# Designing a minibinder against sarcosine oxidase subunit gamma

The surface covered by this binder spanned several strands of the target and their neighbouring loops and helices. It mixed arginines and small serines with an aromatic patch formed by a tryptophan and a phenylalanine. The target was sarcosine oxidase subunit gamma from Alphaproteobacteria, or possibly one domain of it.

Target sequence: MADLHAPATRSGTPGYRRLSLRLRPESAPPALAGLPLPRETGAVSDRAGLAILTLGPGEWLLIGEPGAVPSVAAAGDALGALPHSAVDVSERQIGFTLSGPGAAEVLAAGCPLDLDSAAFPPGRATRTLFHKAEVVLWRQAADRFHIEVWRSFAPYAAALIDQAIADESFRRDM

The starting minibinder, 77 residues long: GREELEAFVREIEQAFEGLNPAELKAVHDQYVAEIQQAYREIYKKGIYSPEDIERLAFLNRAEDALQDLYVDALSAQ

Here is the predicted structure of the unmutated complex.
Amino acid sequence: MADLHAPATRSGTPGYRRLSLRLRPESAPPALAGLPLPRETGAVSDRAGLAILTLGPGEWLLIGEPGAVPSVAAAGDALGALPHSAVDVSERQIGFTLSGPGAAEVLAAGCPLDLDSAAFPPGRATRTLFHKAEVVLWRQAADRFHIEVWRSFAPYAAALIDQAIADESFRRDM
Amino acid sequence: GREELEAFVREIEQAFEGLNPAELKAVHDQYVAEIQQAYREIYKKGIYSPEDIERLAFLNRAEDALQDLYVDALSAQ
């Protein structure tokens, strides 16, 4: 039976593709794959099943549904002679979606980031930690987060997210 | 832990700084292939040991550093 009082629900992102992209910041084109390629660290462009997360100067992670994320070859064709590195990391990472009114509280159990909406508003993404796991955290909405983690850490992260959900559920039922 | 990973990244940067773009691409691609092979080996085992997690952390950081070295080398041409 589903827990109707759960403060948050963790779900997967099956079939997601992932491209790690590096360019010199000053050489980056304004757009790629039909979306703006944001220059500001933490900015996100997302539409139609593709998200482009700016993780640092000249560093992006493109994630999304099959067919929306360009292949290494397609990215290279679009970039032409621009110096770049593009690596398909679809098999290297796992994504979770964490949704619900308690999602930020659940993450706070292991994430050092200030998750207040003023400090980390919807539309932002950053590298951070969840316990020992290095993650990319994207706040999609006030109570919805996408979490990217190296595949090797995925069972660890999933178990601790689920434990944090249970802990938050207990705290709320008191 | 993190200090060891950071020291390793500096070793990678020191070891491969100054290589030309073709050499850096080749080294980078070797790390990409090793990461892929490591995941295939672990998939056959069905579990991730602490040693597997640490090895993959080091490999991922090396690959990441080599992406930057490669882009820098291409840009210097």
């Amino acid at each position: 039976m589903a827990d109707l009082h759960a403060p948050a629900t963790r779900s997967g992102t099956p079939g997601y593709r992932r491209l790690s992209l590096r360019l010199r910041p000053e050489s980056a084109p304004p757009a790629l794959a039909g979306l703006p390629l944001p220059r500001e660290t933490g900015a996100v462009s997302d539409r139609a099943g593709l998200a482009i997360l700016t993780l640092g100067p000249g560093e992006w992670l493109l994630i999304g549904e099959p067919g929306a994320v360009p292949s290494v070859a397609a990215a290279g064709d679009a970039l032409g002679a621009l110096p770049h590195s593009a690596v398909d990391v679809s098999e290297r990472q796992i994504g979770f979606t964490l949704s619900g009114p308690g999602a930020a509280e659940v993450l706070a159990a292991g994430c050092p980031l200030d998750l207040d909406s003023a400090a980390f508003p919807p539309g932002r993404a950053t590298r951070t930690l969840f316990h020992k796991a290095e993650v990319v955290l994207w706040r999609q909405a006030a109570d919805r987060f996408h979490i990217e983690v190296w595949r090797s850490f995925a069972p660890y992260a999933a178990a601790l997210i689920d434990q944090a959900i249970a802990d938050e559920s207990f705290r709320r039922d008191m | 832990g993190r200090e060891e990973l950071e020291a390793f990244v500096r070793e990678i940067e020191q070891a491969f700084e100054g290589l030309n773009p073709a050499e850096l691409k080749a080294v980078h691609d070797q790390y990409v292939a090793e990461i892929q092979q490591a995941y295939r080996e672990i998939y056959k085992k069905g579990i991730y040991s602490p040693e597997d997690i640490e090895r993959l952390a080091f490999l991922n950081r090396a690959e990441d550093a080599l992406q930057d070295l490669y882009v820098d080398a291409l840009s210097a041409q």

The binder's third helix made most of the contacts, running from the target's Trp150 and Phe153, past its Arg22, to its Arg24 and Pro83. The second helix leaned on target Arg92. All structures and binding effects here were model predictions, and experiments might show something different. Each design was made from the best one so far, the baseline, and compared with it.

Design 1. Tryptophan in place of Arg2, asparagine in place of Arg61 and glutamine in place of Val71 made the binder far less likely to bind, by the model. Arg2 had only grazed target Leu129, but Arg61 had formed a salt bridge with target Glu134, and Val71 had nestled among the target's Arg22, Leu23, Arg24, His84 and Ser85. No reliable complex emerged, and no single substitution could be blamed.

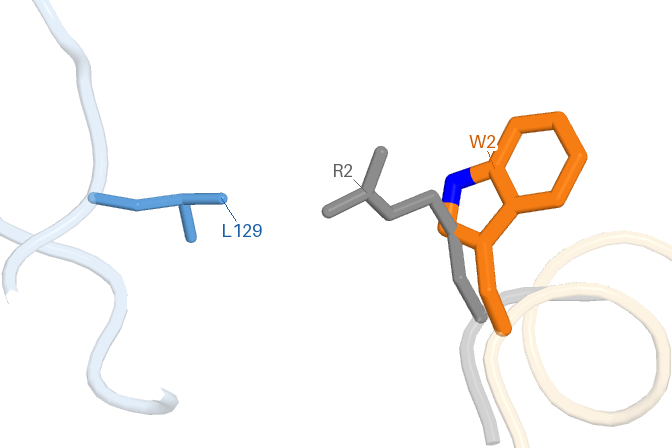
Tryptophan in place of Arg2, overlaid on the baseline pose near target Leu129, with the old side chain gray, the new one orange and the target blue. The close-ups each come from a single predicted structure, whose polar contacts are dashed; the text goes by what most predictions agree on, which may be fewer bonds.

Design 2. With leucine in place of Val71, the predicted effect was negative. Leucine reached target Pro83 but gave up target Arg24 and Ser85, while farther along the helix Ile53 lost target Ser152 and Ala57 lost target Trp150. Both side chains are hydrophobic, so leucine's greater length may have unseated the helix.

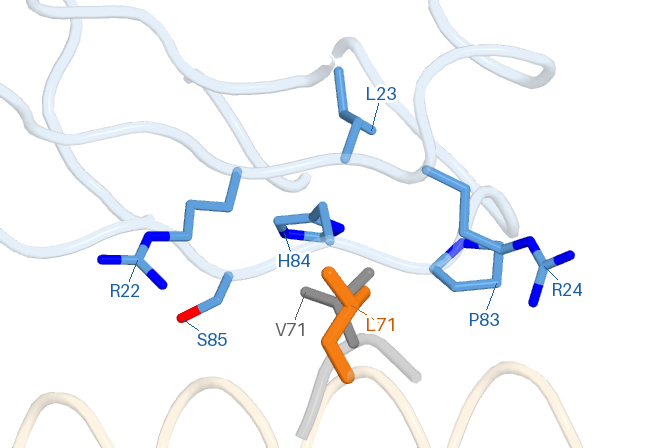
Leucine in place of Val71, among target Arg22 to Arg24 and Pro83 to Ser85.

Design 3. Leucine in place of Ala57, aspartate in place of Glu63 and glutamate in place of Asp68 left the design less likely to bind, by the model. Leu57 still met target Trp150, and the two acids kept their salt bridges to target Arg92 and Arg22. However, position 63 stopped packing against target Arg92, and Ile53 lost target Ser152. Preserving the charge pairs was apparently not enough.

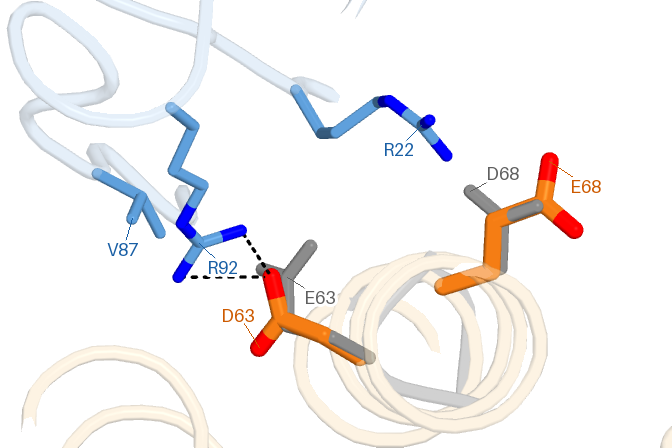
Aspartate in place of Glu63 and glutamate in place of Asp68, with target Arg22, Val87 and Arg92.

Design 4. Asparagine in place of Arg61, isoleucine in place of Gln67 and glutamate in place of Asp72 had a strongly negative predicted effect. Arg61 and Asp72 had paired with target Glu134 and Arg24. Gln67 had hydrogen-bonded to target Ser20 and Ser85, which an isoleucine side chain cannot do. The model could not place this binder with confidence, and each substitution's share remained unknown.

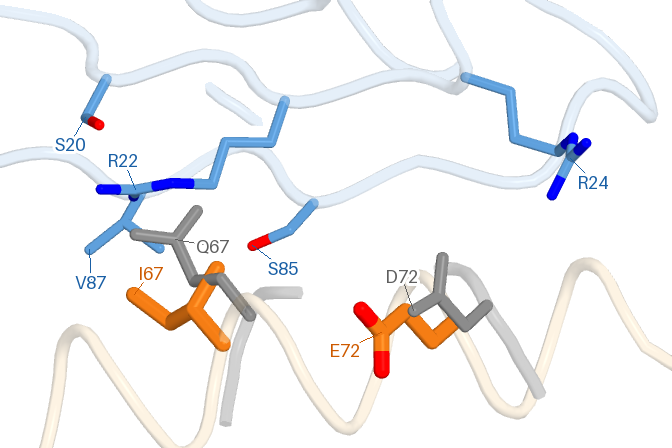
Isoleucine in place of Gln67 and glutamate in place of Asp72, near target Ser20, Arg24 and Ser85.

Design 5. Histidine in place of Arg61 made binding more likely, by the model. The salt bridge to target Glu134 became a hydrogen bond, and the ring settled against target Trp150. Histidine is both polar and aromatic, which probably let it serve both neighbours. This design became the baseline.

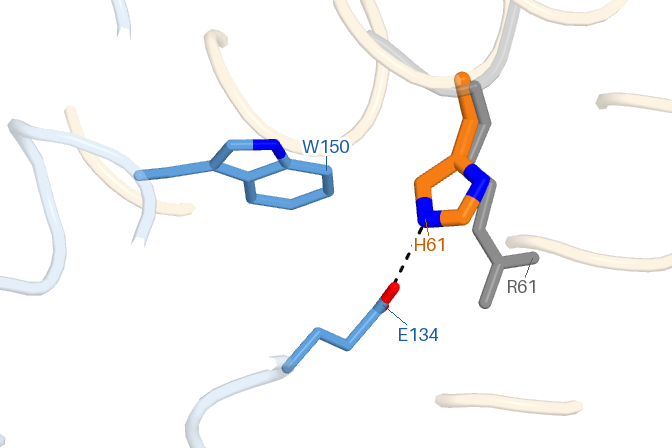
Histidine in place of Arg61, beside target Glu134 and Trp150.

Design 6. For aspartate in place of Glu17, the predicted effect was neutral. Neither acid made lasting contact with the target from this binder loop, and the substitution was not kept.

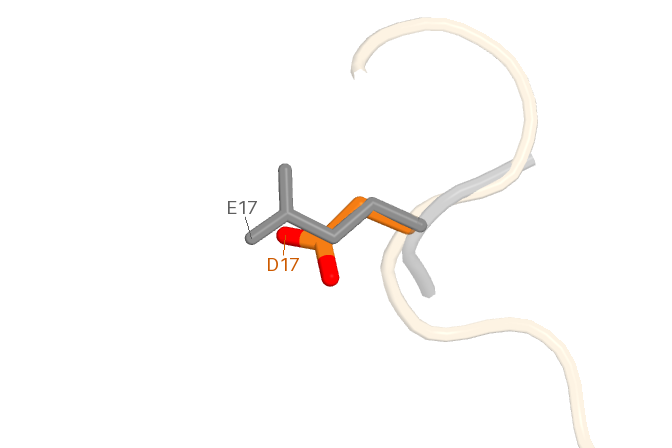
Aspartate in place of Glu17, with no target residue close enough to draw.

Design 7. With phenylalanine in place of His61, threonine in place of Gln67 and histidine in place of Val71, the model found binding much less likely. It gave no dependable pose to inspect. Phenylalanine cannot hydrogen-bond to target Glu134, threonine may have fallen short of the target serines, and histidine may have crowded valine's niche. Any of these could have contributed.

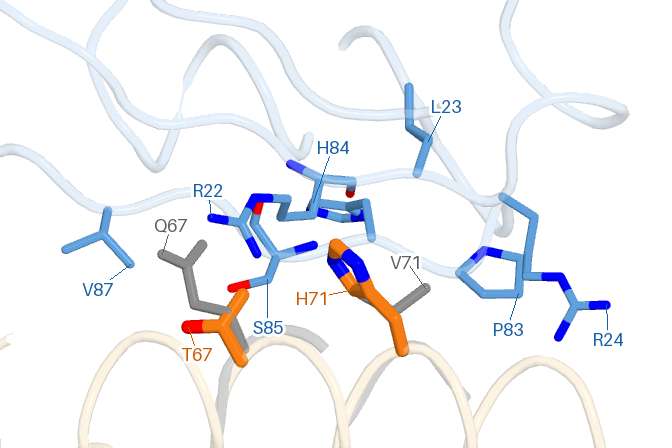
Histidine in place of Val71 and threonine in place of Gln67, overlaid on the baseline pose near target Arg22, His84 and Ser85.

Design 8. The predicted effect of aspartate in place of Val71 was strongly negative. This substitution alone left the binder without a convincing position on the target. Although target Arg22 and Arg24 were close, valine had packed against them, and burying a charge there probably cost more than any salt bridge could repay.

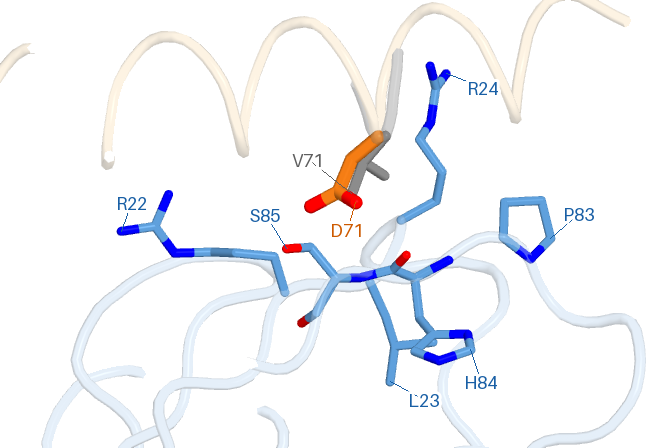
Aspartate in place of Val71, overlaid on the baseline pose among target Arg22 to Arg24 and Pro83 to Ser85.

Design 9. Aspartate in place of Glu63, now alone, left the design about as likely to bind, by the model. The shorter acid kept its salt bridge with target Arg92 but no longer lay against it. That packing seemed dispensable, suggesting that the loss in design 3 involved its other substitutions. The baseline stayed.

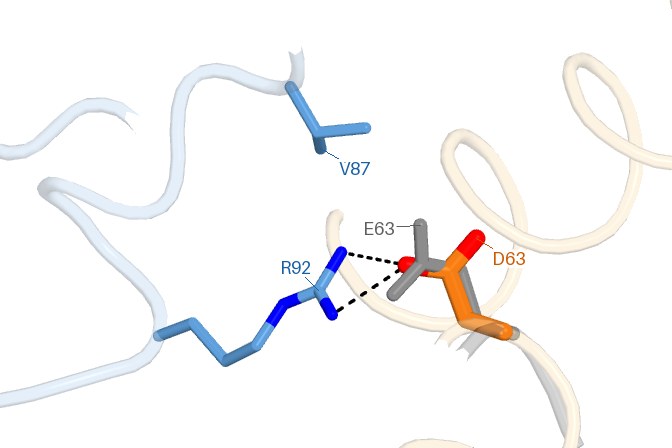
Aspartate in place of Glu63, near target Val87 and Arg92.

Design 10. Asparagine in place of His61 made the design far less likely to bind, by the model. Histidine had engaged both target Glu134 and Trp150, whereas asparagine hardly reached either. Since arginine had also reached the glutamate, polarity seemed useful here only with enough length.

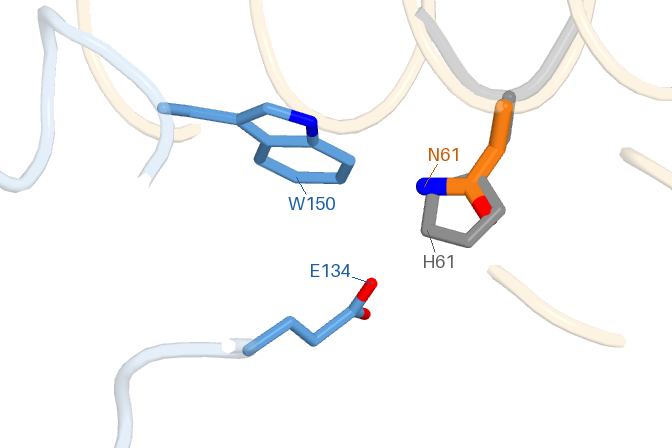
Asparagine in place of His61, with target Glu134 and Trp150.

Design 11. Phenylalanine in place of Tyr39, tryptophan in place of Tyr43 and leucine in place of Glu63 together had a positive predicted effect. Position 39 lost its hydrogen bond to the backbone of target Arg92 and traded packing on target Arg92 and Arg151 for Ser152 and Pro155. Trp43 brushed target Pro155, where tyrosine had lacked a partner, and Leu63 gave up the salt bridge to target Arg92. Elsewhere, Gln67 gained a hydrogen bond to the backbone of target Ser20, and Tyr70 met target Ser85. The binder may have seated better overall, though no substitution could be credited alone. All three entered the baseline.

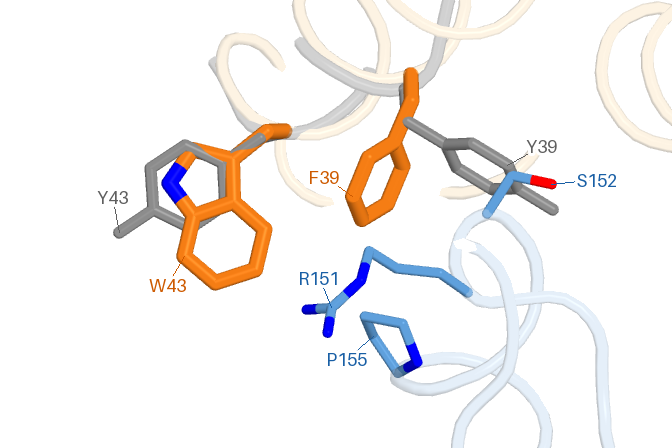
Phenylalanine in place of Tyr39 and tryptophan in place of Tyr43, near target Arg151, Ser152 and Pro155, with the old binder overlaid on the new pose.

Design 12. Glycine in place of Phe39, proline in place of Ala57 and valine in place of Leu74 produced a large negative predicted effect. Gly39 lost the ring's contacts, although Pro57 rested on target Trp150 and Phe153 and Val74 still met target Pro83. Glycine and proline both tend to destabilize helices, so the damage may have been partly to the binder's own fold.

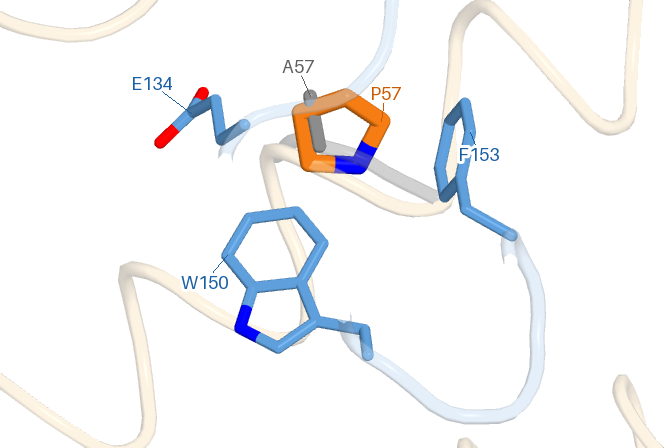
Proline in place of Ala57, near target Glu134, Trp150 and Phe153.

Design 13. With aspartate in place of Asn60, binding became much less likely, by the model. Aspartate stayed against target Trp150 but exchanged a hydrogen bond to target Ser152 for a salt bridge with target Arg92. Several contacts even appeared elsewhere, so the contacts alone did not explain the result. Possibly a charge was harder to bury beside tryptophan than a neutral amide.

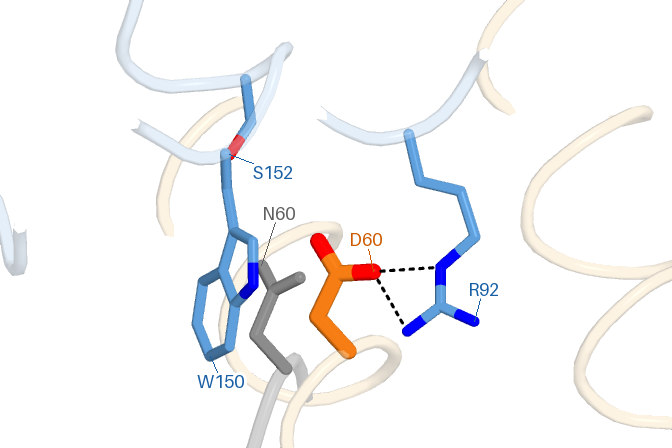
Aspartate in place of Asn60, among target Arg92, Trp150 and Ser152.

Design 14. Arginine in place of Gln30 had a positive predicted effect. Neither residue held a contact with the target from this spot on the second helix, though Tyr70 gained one with target His84. The benefit was presumably indirect, and its cause was unclear. Arg30 joined the baseline.

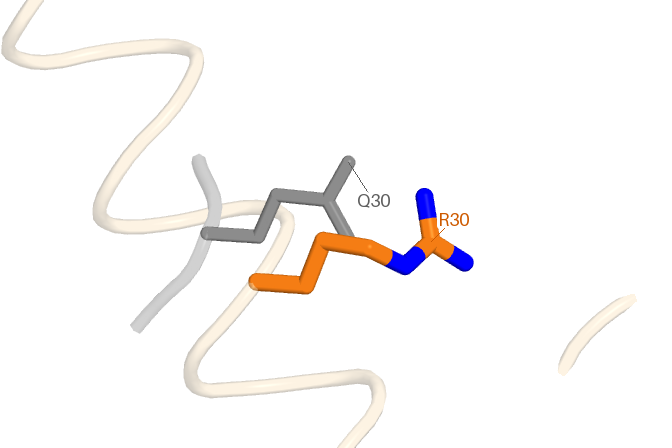
Arginine in place of Gln30, with the old binder overlaid on the new pose and no target residue near enough to draw.

Design 15. Glutamine in place of Phe39, glutamate in place of Trp43 and tyrosine in place of Ile53 left the binder far less likely to bind, by the model. In the current baseline, Phe39 lay on target Arg92, and Trp43 on target Glu91, Arg92 and Arg151. Gln39 met target Ser152 instead, Glu43 found no steady partner, and Tyr53 kept target Phe153 while adding Tyr156. Gln36 also lost its hydrogen bond to the backbone of target Asp88. Removing the two rings may have loosened the second helix, but Tyr53 could not be ruled out.

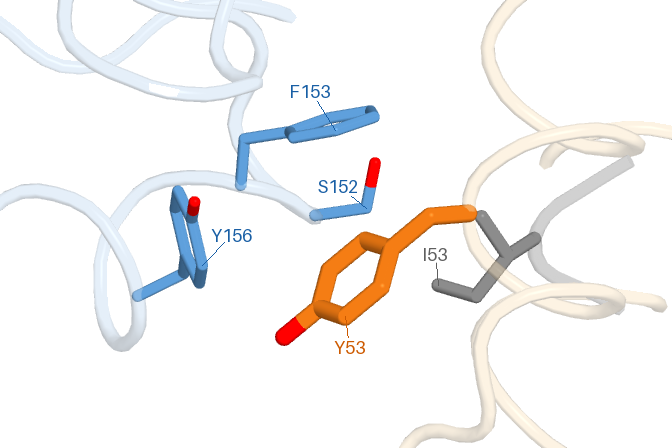
Tyrosine in place of Ile53, near target Ser152, Phe153 and Tyr156.

Design 16. Glutamine in place of Glu4, leucine in place of Glu13 and alanine in place of Ser75 were neutral in predicted effect. The two first-helix positions had no lasting target contact before or after. Ala75 kept target Arg24 and added Pro83, while Tyr70 lost target His84. None of the substitutions was carried forward.

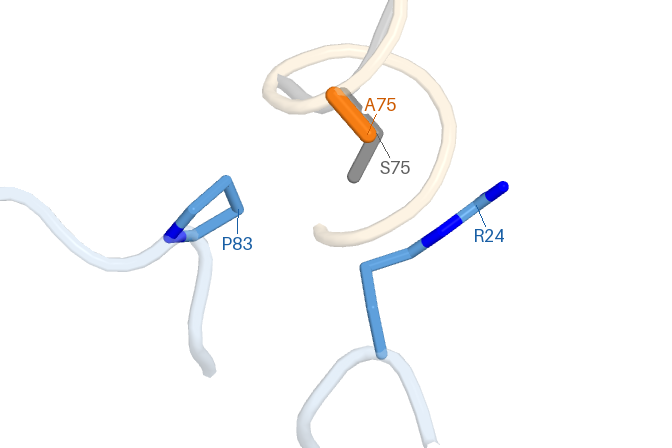
Alanine in place of Ser75, beside target Arg24 and Pro83.

Design 17. For tyrosine in place of Gln67, the predicted effect was strongly negative. Tyrosine still lay against target Arg22, Ser85 and Val87 and hydrogen-bonded to target Arg92. However, glutamine's bonds to the side chains and backbones of target Ser20 and Ser85 disappeared, as did Asp64's salt bridge with target Arg92. The bulky ring apparently could not stand in for the amide.

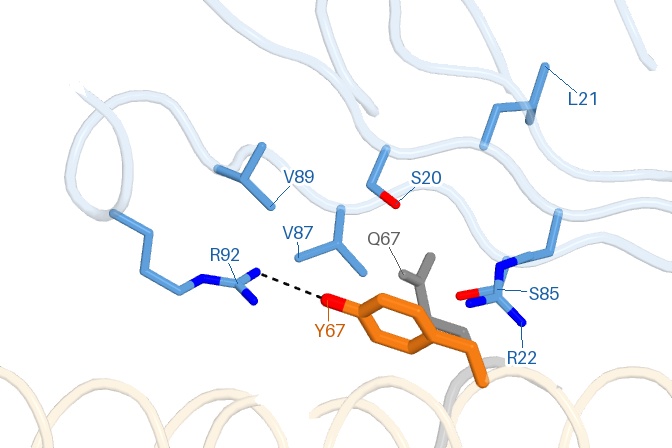
Tyrosine in place of Gln67, among target Ser20, Arg22, Ser85, Val87 and Arg92.

The best overall was design 14, which was far more likely to bind than the starting design, by the model. It carried arginine in place of Gln30, phenylalanine in place of Tyr39, tryptophan in place of Tyr43, histidine in place of Arg61 and leucine in place of Glu63.

Final sequence: GREELEAFVREIEQAFEGLNPAELKAVHDRYVAEIQQAFREIWKKGIYSPEDIERLAFLNHALDALQDLYVDALSAQ

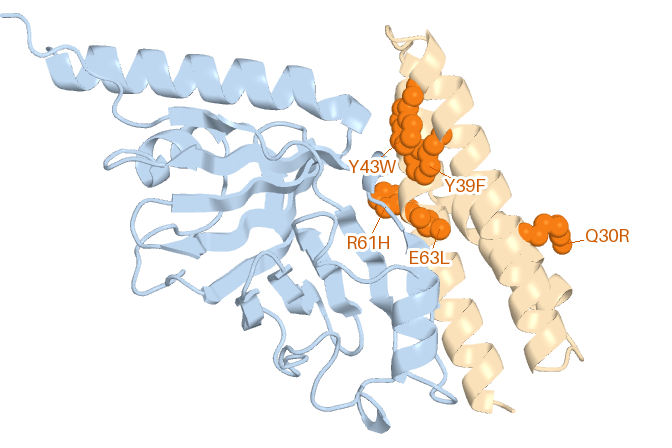
The final complex, with the target pale blue, the binder pale orange and the side chains that differ from the start as orange spheres.

Against this target, the predictions favored a closely fitted third helix. They preferred a compact hydrophobic valine at binder position 71, against target Arg22, Leu23, His84 and Ser85, and glutamine at 67 to hydrogen-bond with target Ser20 and Ser85. Beside target Trp150, they favored neutral asparagine at 60 and histidine at 61. The binder's Asp64 and Asp68 paired with target Arg22 in the final model, though neither was tested alone.

On the second helix, the predictions leaned toward aromatic rings at 39 and 43 over target Arg92, on evidence from combined substitutions only. Position 63 did not need a charge in that setting, and arginine at 30 helped without a steady contact.

The predictions disfavored extra length or a negative charge at 71, a bulky ring at 67, an acid at 60 and a short amide at 61, and probably glycine or proline within the contacting helices. Despite the target's many arginines, they rewarded shape and well-placed hydrogen bonds over additional acids.